Side-chain changes in a minibinder against a Bacillales CRP/FNR family regulator

A binder for this site on the CRP/FNR family anaerobic regulatory protein from Bacillales must cover exposed nonpolar side chains while accommodating the polar and charged groups among them. Burying a nonpolar surface is generally favorable, whereas a polar group taken out of water needs a new partner. All structures and outcomes described here were computed, not measured.

Target sequence: MTALSARRFVDYFQPEQLKRLSSLMTPKRVQSGTNLFQDKEQADYLYFIHEGIVKIFNNTESGEEIALSLKYAGDMVGDPCTLSPPFQWSNAVTLTDALLGVIRKEELEALMLRHPDLALRFIQWLSVNQRILETKVRDLLVYGKTGALASTLIRLCNTCGRETEEGILIPTRLTNQDLANFIGATRESVNRMLSRMKRENILSMRSGRLIIHDLNRLREFCHCDGRCPGNVCVL

Starting 70-residue minibinder: SRRRRRRELFAEAFYYMMLAKPKGKLDKKHNKEIKKLMKALEEISKDDDEEDKENAKYFMRFLKKYLDQQ

Predicted structure:
């Protein structure tokens, strides 16, 4: 297996539908660390990622980060329809330099009204995203912190993993704090869990990137039998 | 208008980028339209607007990559 490939937003649409979507896009180049939107902002836009990585997250009232997902080239960020209240419910920040296709929500809504087949593809995409989120919640409630970490690493492998001679390379640079934010743990707790996994040769670190050597051992921490629907066990 | 024409050209470039994402390649049937698009983008790449120029250069590199792979 040369590269693990999760389904992206683009994979839900036919070429004709992609052409209609592209006609609404305005290019926007942004640097790493750019906020695309923040919680409670007016939700007027969607952002298609042509290049780059975007983190979706929230903060608790005490200021701790809750990381919700990572979005890669080929994904869409934002709500396709106006909701009530019409504000953002999360934050989106670029982790890399990015090239985005910016879509006005009003124009997308008009397009979907003219083309109900397009709207159905959006519904399908959103339904899968909901299922992904539900399984991530299960992970957090059921597996304990070590199992939740293992599940997050498996999801990263499925989302962006690249097969190499040494194992599955996770090309996204993620700190122990980043991983902690995905599972509601402390950085120190993640450090201890990763150190154990390194000692057991389950994974290693190369140039700030994780390489997974033993995916089956990770599955044991979270009782995963490898039978998850392929489009759901992603981050 | 000049601004509308640029938006349409960038939209066409986005289409090919989206179409290529799943497999990292484009069907040869698009070559004629892509060459036309690249000529139009080249004119923009020589313009005064820094953002449009940067975007045009990026799209040209992307499209050239796929033409060269054929």
């Amino acid at each position: 297996m040369t590269a693990l490939s999760a389904r992206r937003f683009v994979d839900y649409f036919q070429p004709e539908q992609l052409k209609r979507l592209s006609s609404l896009m305005t290019p926007k180049r942004v640097q790493s660390g750019t906020n695309l939107f923040q919680d409670k902002e007016q939700a007027d836009y969607l952002y298609f990622i042509h290049e780059g990585i975007v983190k979706i997250f929230n903060n608790t009232e005490s200021g701790e980060e809750i990381a919700l997902s990572l979005k890669y080239a080929g994904d869409m960020v934002g709500d396709p329809c106006t909701l009530s209240p019409p504000f953002q419910w999360s934050n989106a920040v670029t982790l890399t330099d990015a090239l985005l296709g910016v879509i006005r929500k009003e124009e997308l809504e008009a397009l979907m009204l003219r083309h109900p087949d397009l709207a159905l593809r959006f519904i399908q995409w959103l339904s899968v995203n909901q299922r992904i989120l539900e399984t991530k919640v299960r992970d957090l409630l059921v597996y304990g912190k070590t199992g939740a970490l293992a599940s997050t690493l498996i999801r990263l492998c499925n989302t962006c993993g690249r097969e190499t001679e040494e194992g599955i390379l996770i090309p996204t640079r993620l700190t122990n704090q980043d991983l902690a934010n995905f599972i509601g743990a402390t950085r120190e707790s993640v450090n201890r869990m990763l150190s154990r996994m390194k000692r057991e040769n389950i994974l290693s670190m190369r140039s700030g990137r994780l390489i997974i050597h033993d995916l089956n051992r990770l599955r044991e921490f979270c009782h995963c039998d490898g039978r998850c629907p392929g489009n759901v066990c992603v981050l | 208008s000049r601004r509308r024409r640029r938006r349409e050209l960038f939209a066409e470039a986005f289409y090919y980028m989206m179409l290529a994402k799943p497999k990292g390649k484009l069907d040869k049937k698009h070559n004629k339209e892509i060459k036309k698009l690249m000529k139009a983008l080249e004119e923009i790449s020589k313009d005064d607007d820094e953002e449009d120029k940067e975007n045009a250069k990026y799209f040209m590199r992307f499209l050239k990559k796929y033409l060269d792979q054929q």

The binder met the target through its first and third helices. Each variant was made from the running best, initially the starting design, and compared with it. All changes were in the binder.

The first variant was M17A+M18Q+E54D. In helix 1, M17 lay against target H50, and M18 nestled among target V10, L18, S22, M25, F48 and H50; E54 in helix 3 grazed target R29. The predicted outcome for target engagement was a loss. Q18 touched only F48 and H50, hydrogen-bonding to the latter, while A17 and D54 made marginal contact. Placing an amide in a largely nonpolar pocket probably contributed.

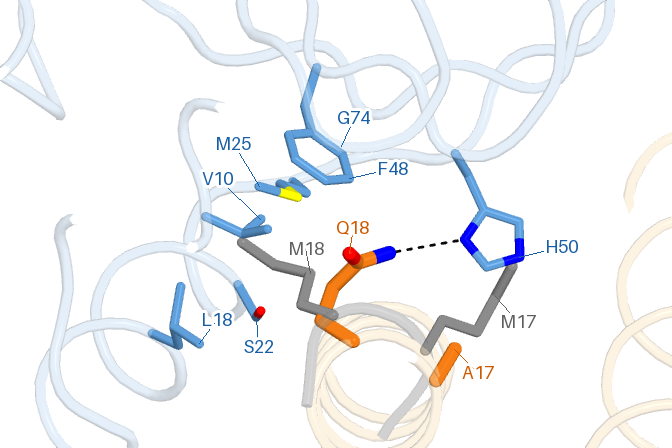
M18Q and M17A near target V10, F48 and H50, with old side chains in gray, new ones in orange and target residues in blue. The close-ups each come from a single predicted structure, whose polar contacts are dashed; a bond that most other predictions lack is treated as absent in the text.

Y15R+K21R altered helix 1, where Y15 rested on target L18 and K19, and K21 touched target A73 and hydrogen-bonded to the target H50 backbone. The complex was predicted to form far less readily. No reliable binding arrangement emerged, so contacts could not show which arginine was responsible.

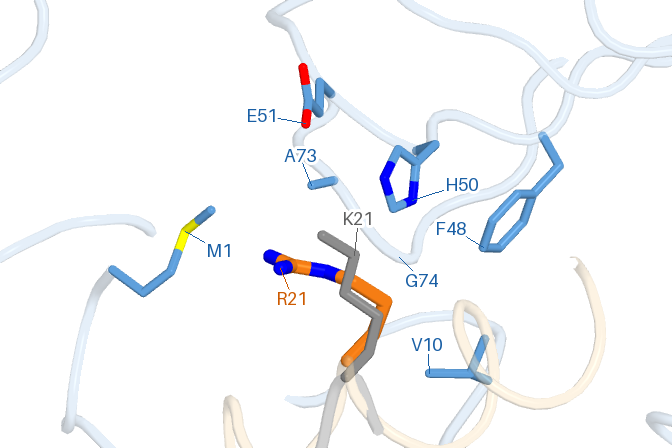
K21R with target V10, H50 and A73.

F10K+N55Q replaced F10 in helix 1 and N55 in helix 3, which both touched target P27; N55 also met target R29. The modelled interface was much less stable. The binder could not be placed with confidence, although lysine would plausibly cover the nonpolar proline ring less well than phenylalanine.

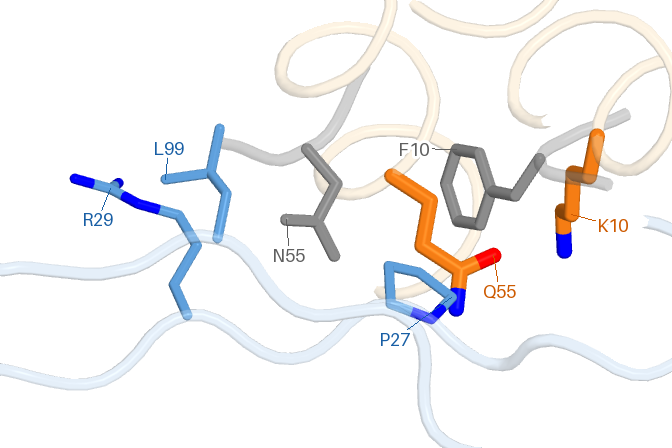
N55Q and F10K with target P27, R29 and L99.

F14K+E54D removed a helix 1 ring that spanned target M25, T26, P27, H50 and G101, and shortened the acid near target R29. The expected effect on affinity was strongly detrimental. Again there was no dependable structure, leaving the cost of burying a charge at position 14 as only a possible explanation.

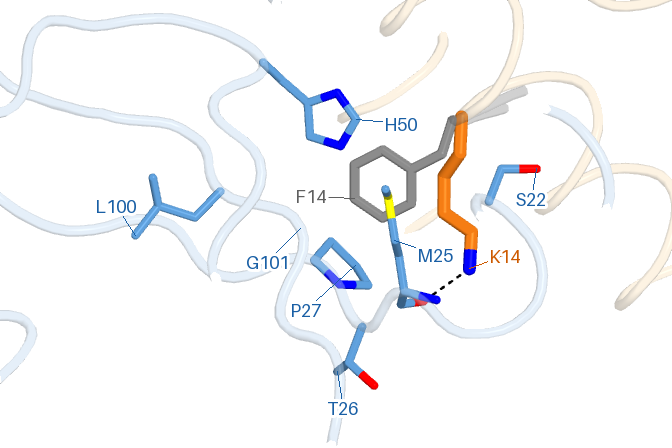
F14K with target M25, P27 and H50.

F10G+Y58R took away the ring on target P27 and a helix 3 tyrosine that lay against target E51 and L99, hydrogen-bonding to the glutamate. Computed binding was far weaker. G10 made no lasting contact. R58 formed a salt bridge with target E51 but sat near the positive target R29. Lost packing and charge repulsion may have outweighed both that bridge and a new one from binder R7 to target E107.

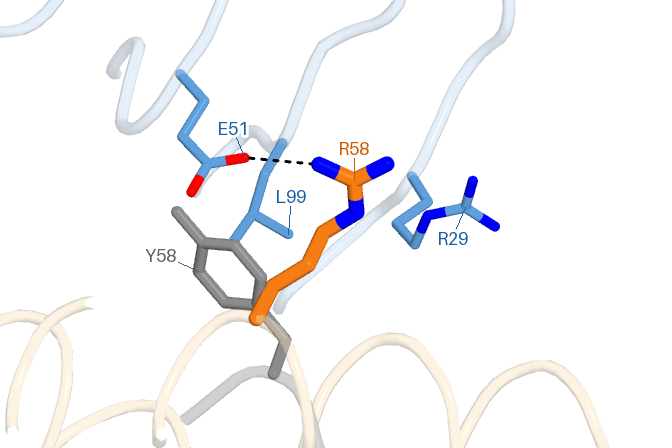
Y58R with target R29, E51 and L99.

F14Q+K25G changed the ring lying across target M25, P27 and H50, along with a loop lysine that had no persistent target contact. Predicted affinity was far higher, and this variant became the running best. Q14 still touched those residues and added hydrogen bonds to H50 and the M25 backbone. A neutral amide seemed to satisfy polar groups that phenylalanine could only cover, although a contribution from the loop glycine could not be excluded.

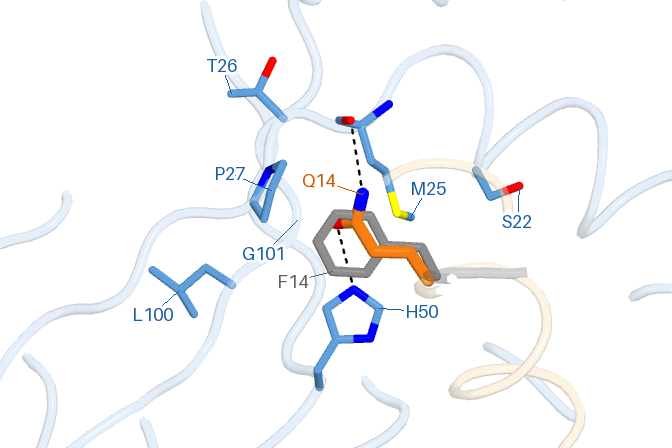
F14Q with target M25, P27 and H50.

Y15S+F62L was built on that design, in which Y15 covered target P15, L18 and K19, and F62 in helix 3 touched target E51. The result was a loss in predicted engagement. L62 kept its contact, but S15 only brushed target K19 and S22. Serine was probably too small to cover the helical surface beneath the ring.

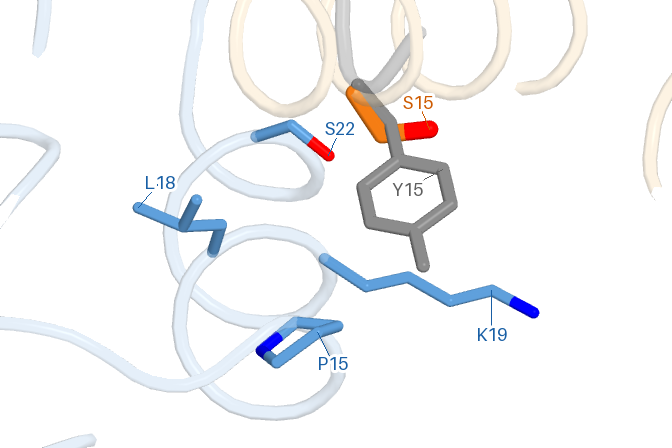
Y15S with target P15, L18, K19 and S22.

Q14T+Y15E replaced the glutamine bonded to target M25 and H50 and the tyrosine over target P15, L18 and K19. The complex was expected to form much less readily. No trustworthy arrangement was found. Threonine may have been too short for the glutamine's hydrogen bonds, and glutamate a poor substitute for a ring despite the nearby target lysine.

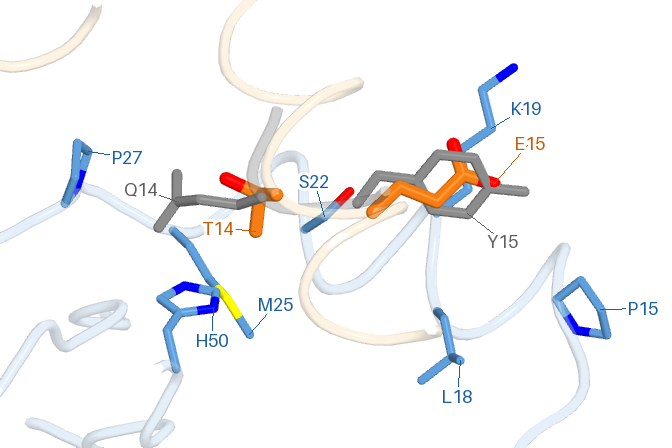
Q14T and Y15E with target L18, K19, M25 and H50.

A11E+Y15I+P22T lay entirely in helix 1. A11 had a backbone hydrogen bond to target S22, Y15 covered target P15, L18 and K19, and P22 had no regular partner. The interface was predicted to be less stable. E11 touched target S23 instead, I15 retained only K19, and T22 reached target V10. The lost bond and reduced coverage at position 15 plausibly outweighed the gains.

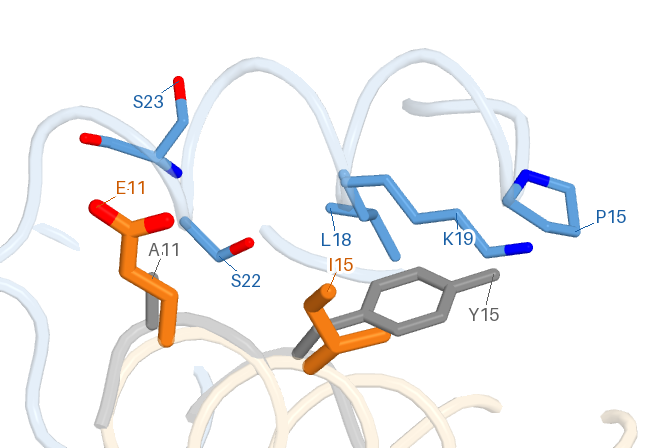
Y15I and A11E with target L18, K19, S22 and S23.

Q14H+Y58T exchanged the glutamine on target M25, P27 and H50 and the tyrosine on target E51 and L99. Essentially no effect on affinity was predicted, and the running best was retained. H14 kept the packing and the H50 hydrogen bond, lost the M25 backbone bond and reached target S22, while T58 touched only L99. Histidine appeared to be a workable substitute, unless the changes offset each other.

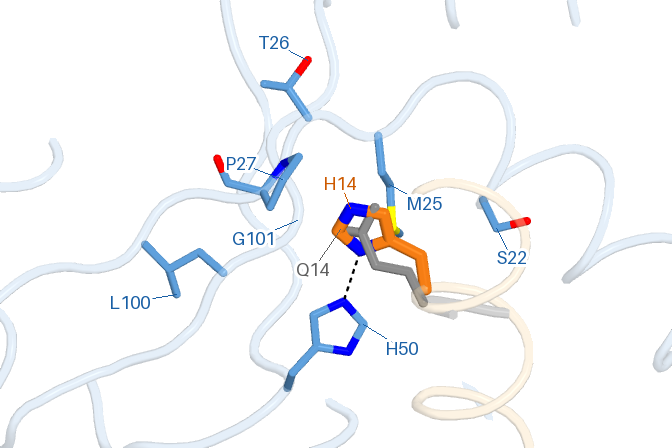
Q14H with target S22, M25, P27 and H50.

Y15F+Y58F+F59M removed the hydroxyls from the tyrosines facing target L18 and L99, respectively, and replaced a helix 3 ring on target P27. Computed binding was about the same, and the changes were not kept. Each new side chain preserved its predecessor's packing, though F58 could not hydrogen-bond to target E51. Nonpolar coverage therefore seemed more important than either hydroxyl.

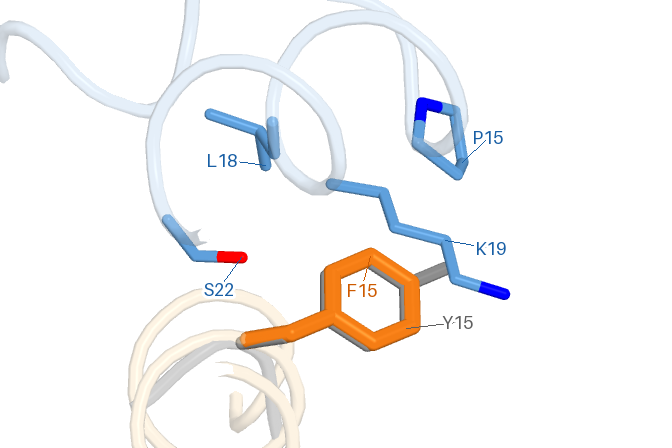
Y15F with target P15, L18 and K19.

K21I+P22A changed the far end of helix 1, where K21 now formed a salt bridge with target D11 and P22 lacked a consistent contact. Predicted affinity was higher than that of the running best, so both changes were carried forward. I21 lay against target H50, A73 and G74 and made a backbone hydrogen bond to target R8, while A22 met target V10. This closer fit was probably worth more than a salt bridge competing with water.

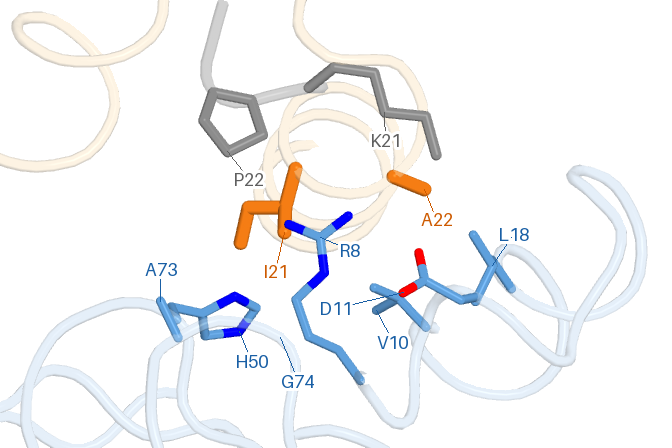
K21I and P22A with target R8, V10, D11, H50 and A73.

Q14E+Y15N+E54D altered the glutamine bonded to target M25 and H50, the ring on target L18 and K19, and the glutamate against target R29. The outcome for modelled engagement was a large loss. E14 kept the H50 bond but not the M25 backbone bond, plausibly because a carboxylate cannot donate a hydrogen bond. N15 bonded to the K19 backbone but left L18, and D54 scarcely reached R29. Binder A11 also lost its bond to target S22, so several losses may have added up.

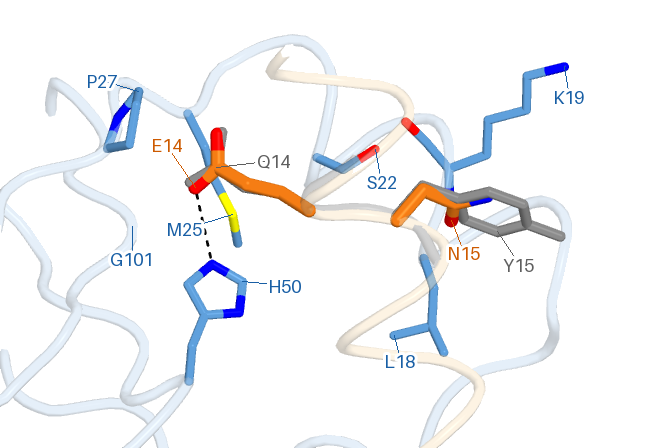
Q14E and Y15N with target L18, K19, M25 and H50.

Q14H+I21L+Y58T replaced the glutamine on target M25, P27 and H50, the isoleucine by target A73 and G74, and the tyrosine bonded to target E51. The complex was predicted to form about as readily, leaving the running best in place. H14 again bonded to H50, L21 kept the backbone bond to target R8 and reached target F48, and T58 touched target R29 and L99. Position 21 apparently accepted either branched nonpolar side chain.

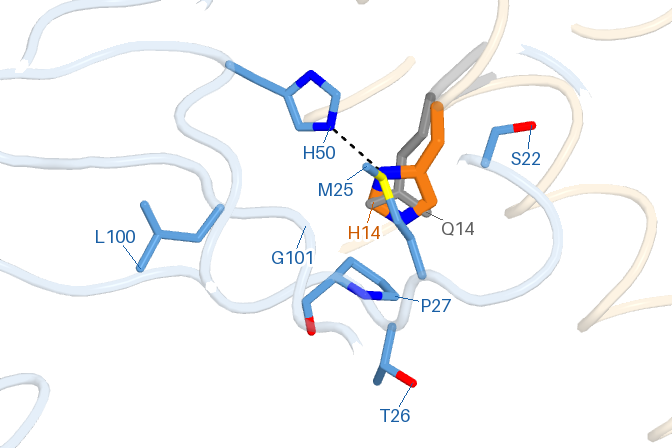
Q14H amid target S22, M25, P27 and H50.

M17V+E51D+F62L involved both contacting helices. M17 lay on target H50 and L99, the binder's own E51 in helix 3 skimmed target P27, and F62 no longer had a stable contact. The interface was predicted to be more stable, and this variant became the running best. D51 formed a salt bridge with target R29, V17 kept H50, and L62 lightly touched target E51 and L99. The new charge pair was a plausible cause, but no change was tested alone.

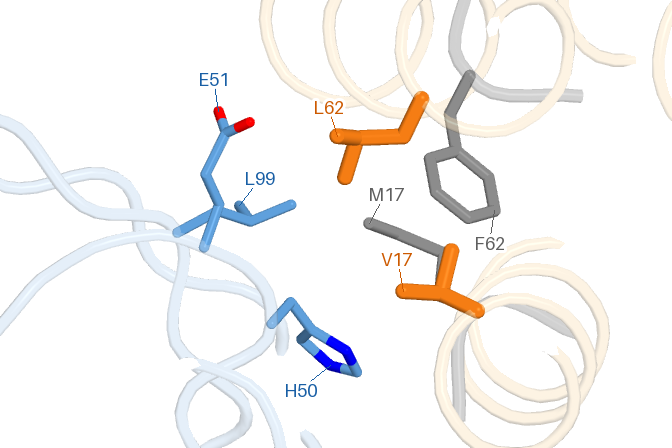
M17V and F62L with target H50, E51 and L99.

Y15F+Y58V changed the tyrosine on target P15, L18 and K19 and the one on target R29, E51 and L99. The expected effect on affinity was negligible, and neither change was adopted. F15 held the same contacts, V58 kept only L99, and binder M18 gained contact with target H50. The contacts did not explain why giving up so much at position 58 appeared to cost so little.

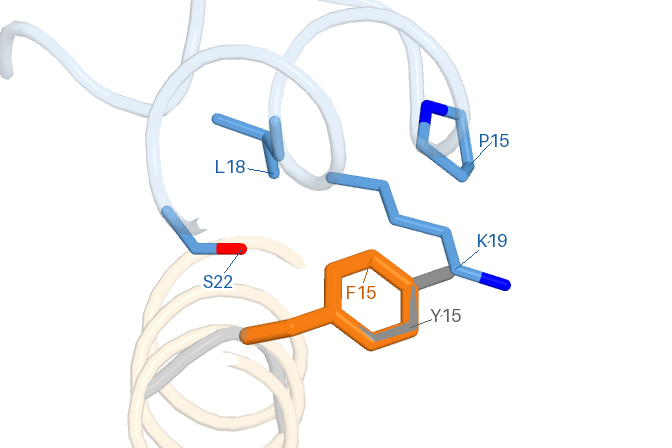
Y15F beside target P15, L18, K19 and S22.

The best design overall carried F14Q+M17V+K21I+P22A+K25G+E51D+F62L. Its interface was modelled with confidence, and its predicted binding was far better than that of the starting design.

Final sequence: SRRRRRRELFAEAQYYVMLAIAKGGLDKKHNKEIKKLMKALEEISKDDDEDDKENAKYFMRLLKKYLDQQ

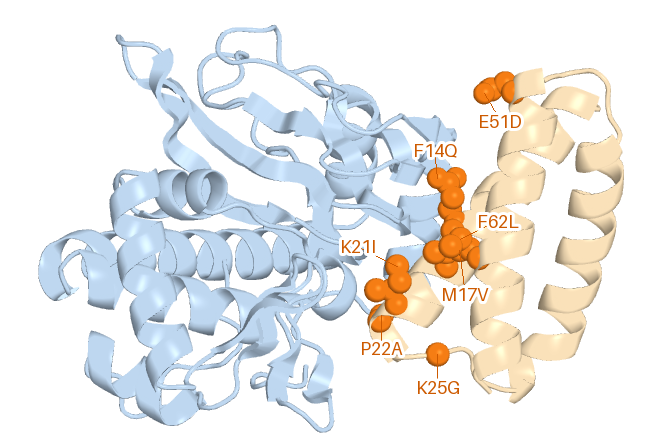
The whole final complex, with the target in pale blue, the binder in pale orange and side chains that differ from the start as orange spheres.

Because changes always came in groups, the preferences at single positions remained inferences. Along binder helix 1, the predictions favored nonpolar coverage around a polar position 14: F10 on target P27, tyrosine or phenylalanine at 15 over target P15, L18 and K19, and M18 in the pocket lined by target V10, M25 and F48. Position 14 did best with glutamine or histidine hydrogen-bonded to target H50. Isoleucine or leucine at 21 and alanine at 22 suited the target's loops, while alanine at 11 and valine at 17 completed this face. On helix 3, the predictions favored aspartate at 51 opposite target R29 and phenylalanine or methionine at 59 on target P27. Position 58 accepted varied uncharged side chains that reached target L99.

The predictions disfavored variants with lysine or glycine at binder position 10, a charge or threonine at 14, a nonaromatic residue at 15, glutamine at 18, or arginine at 58 beside target R29.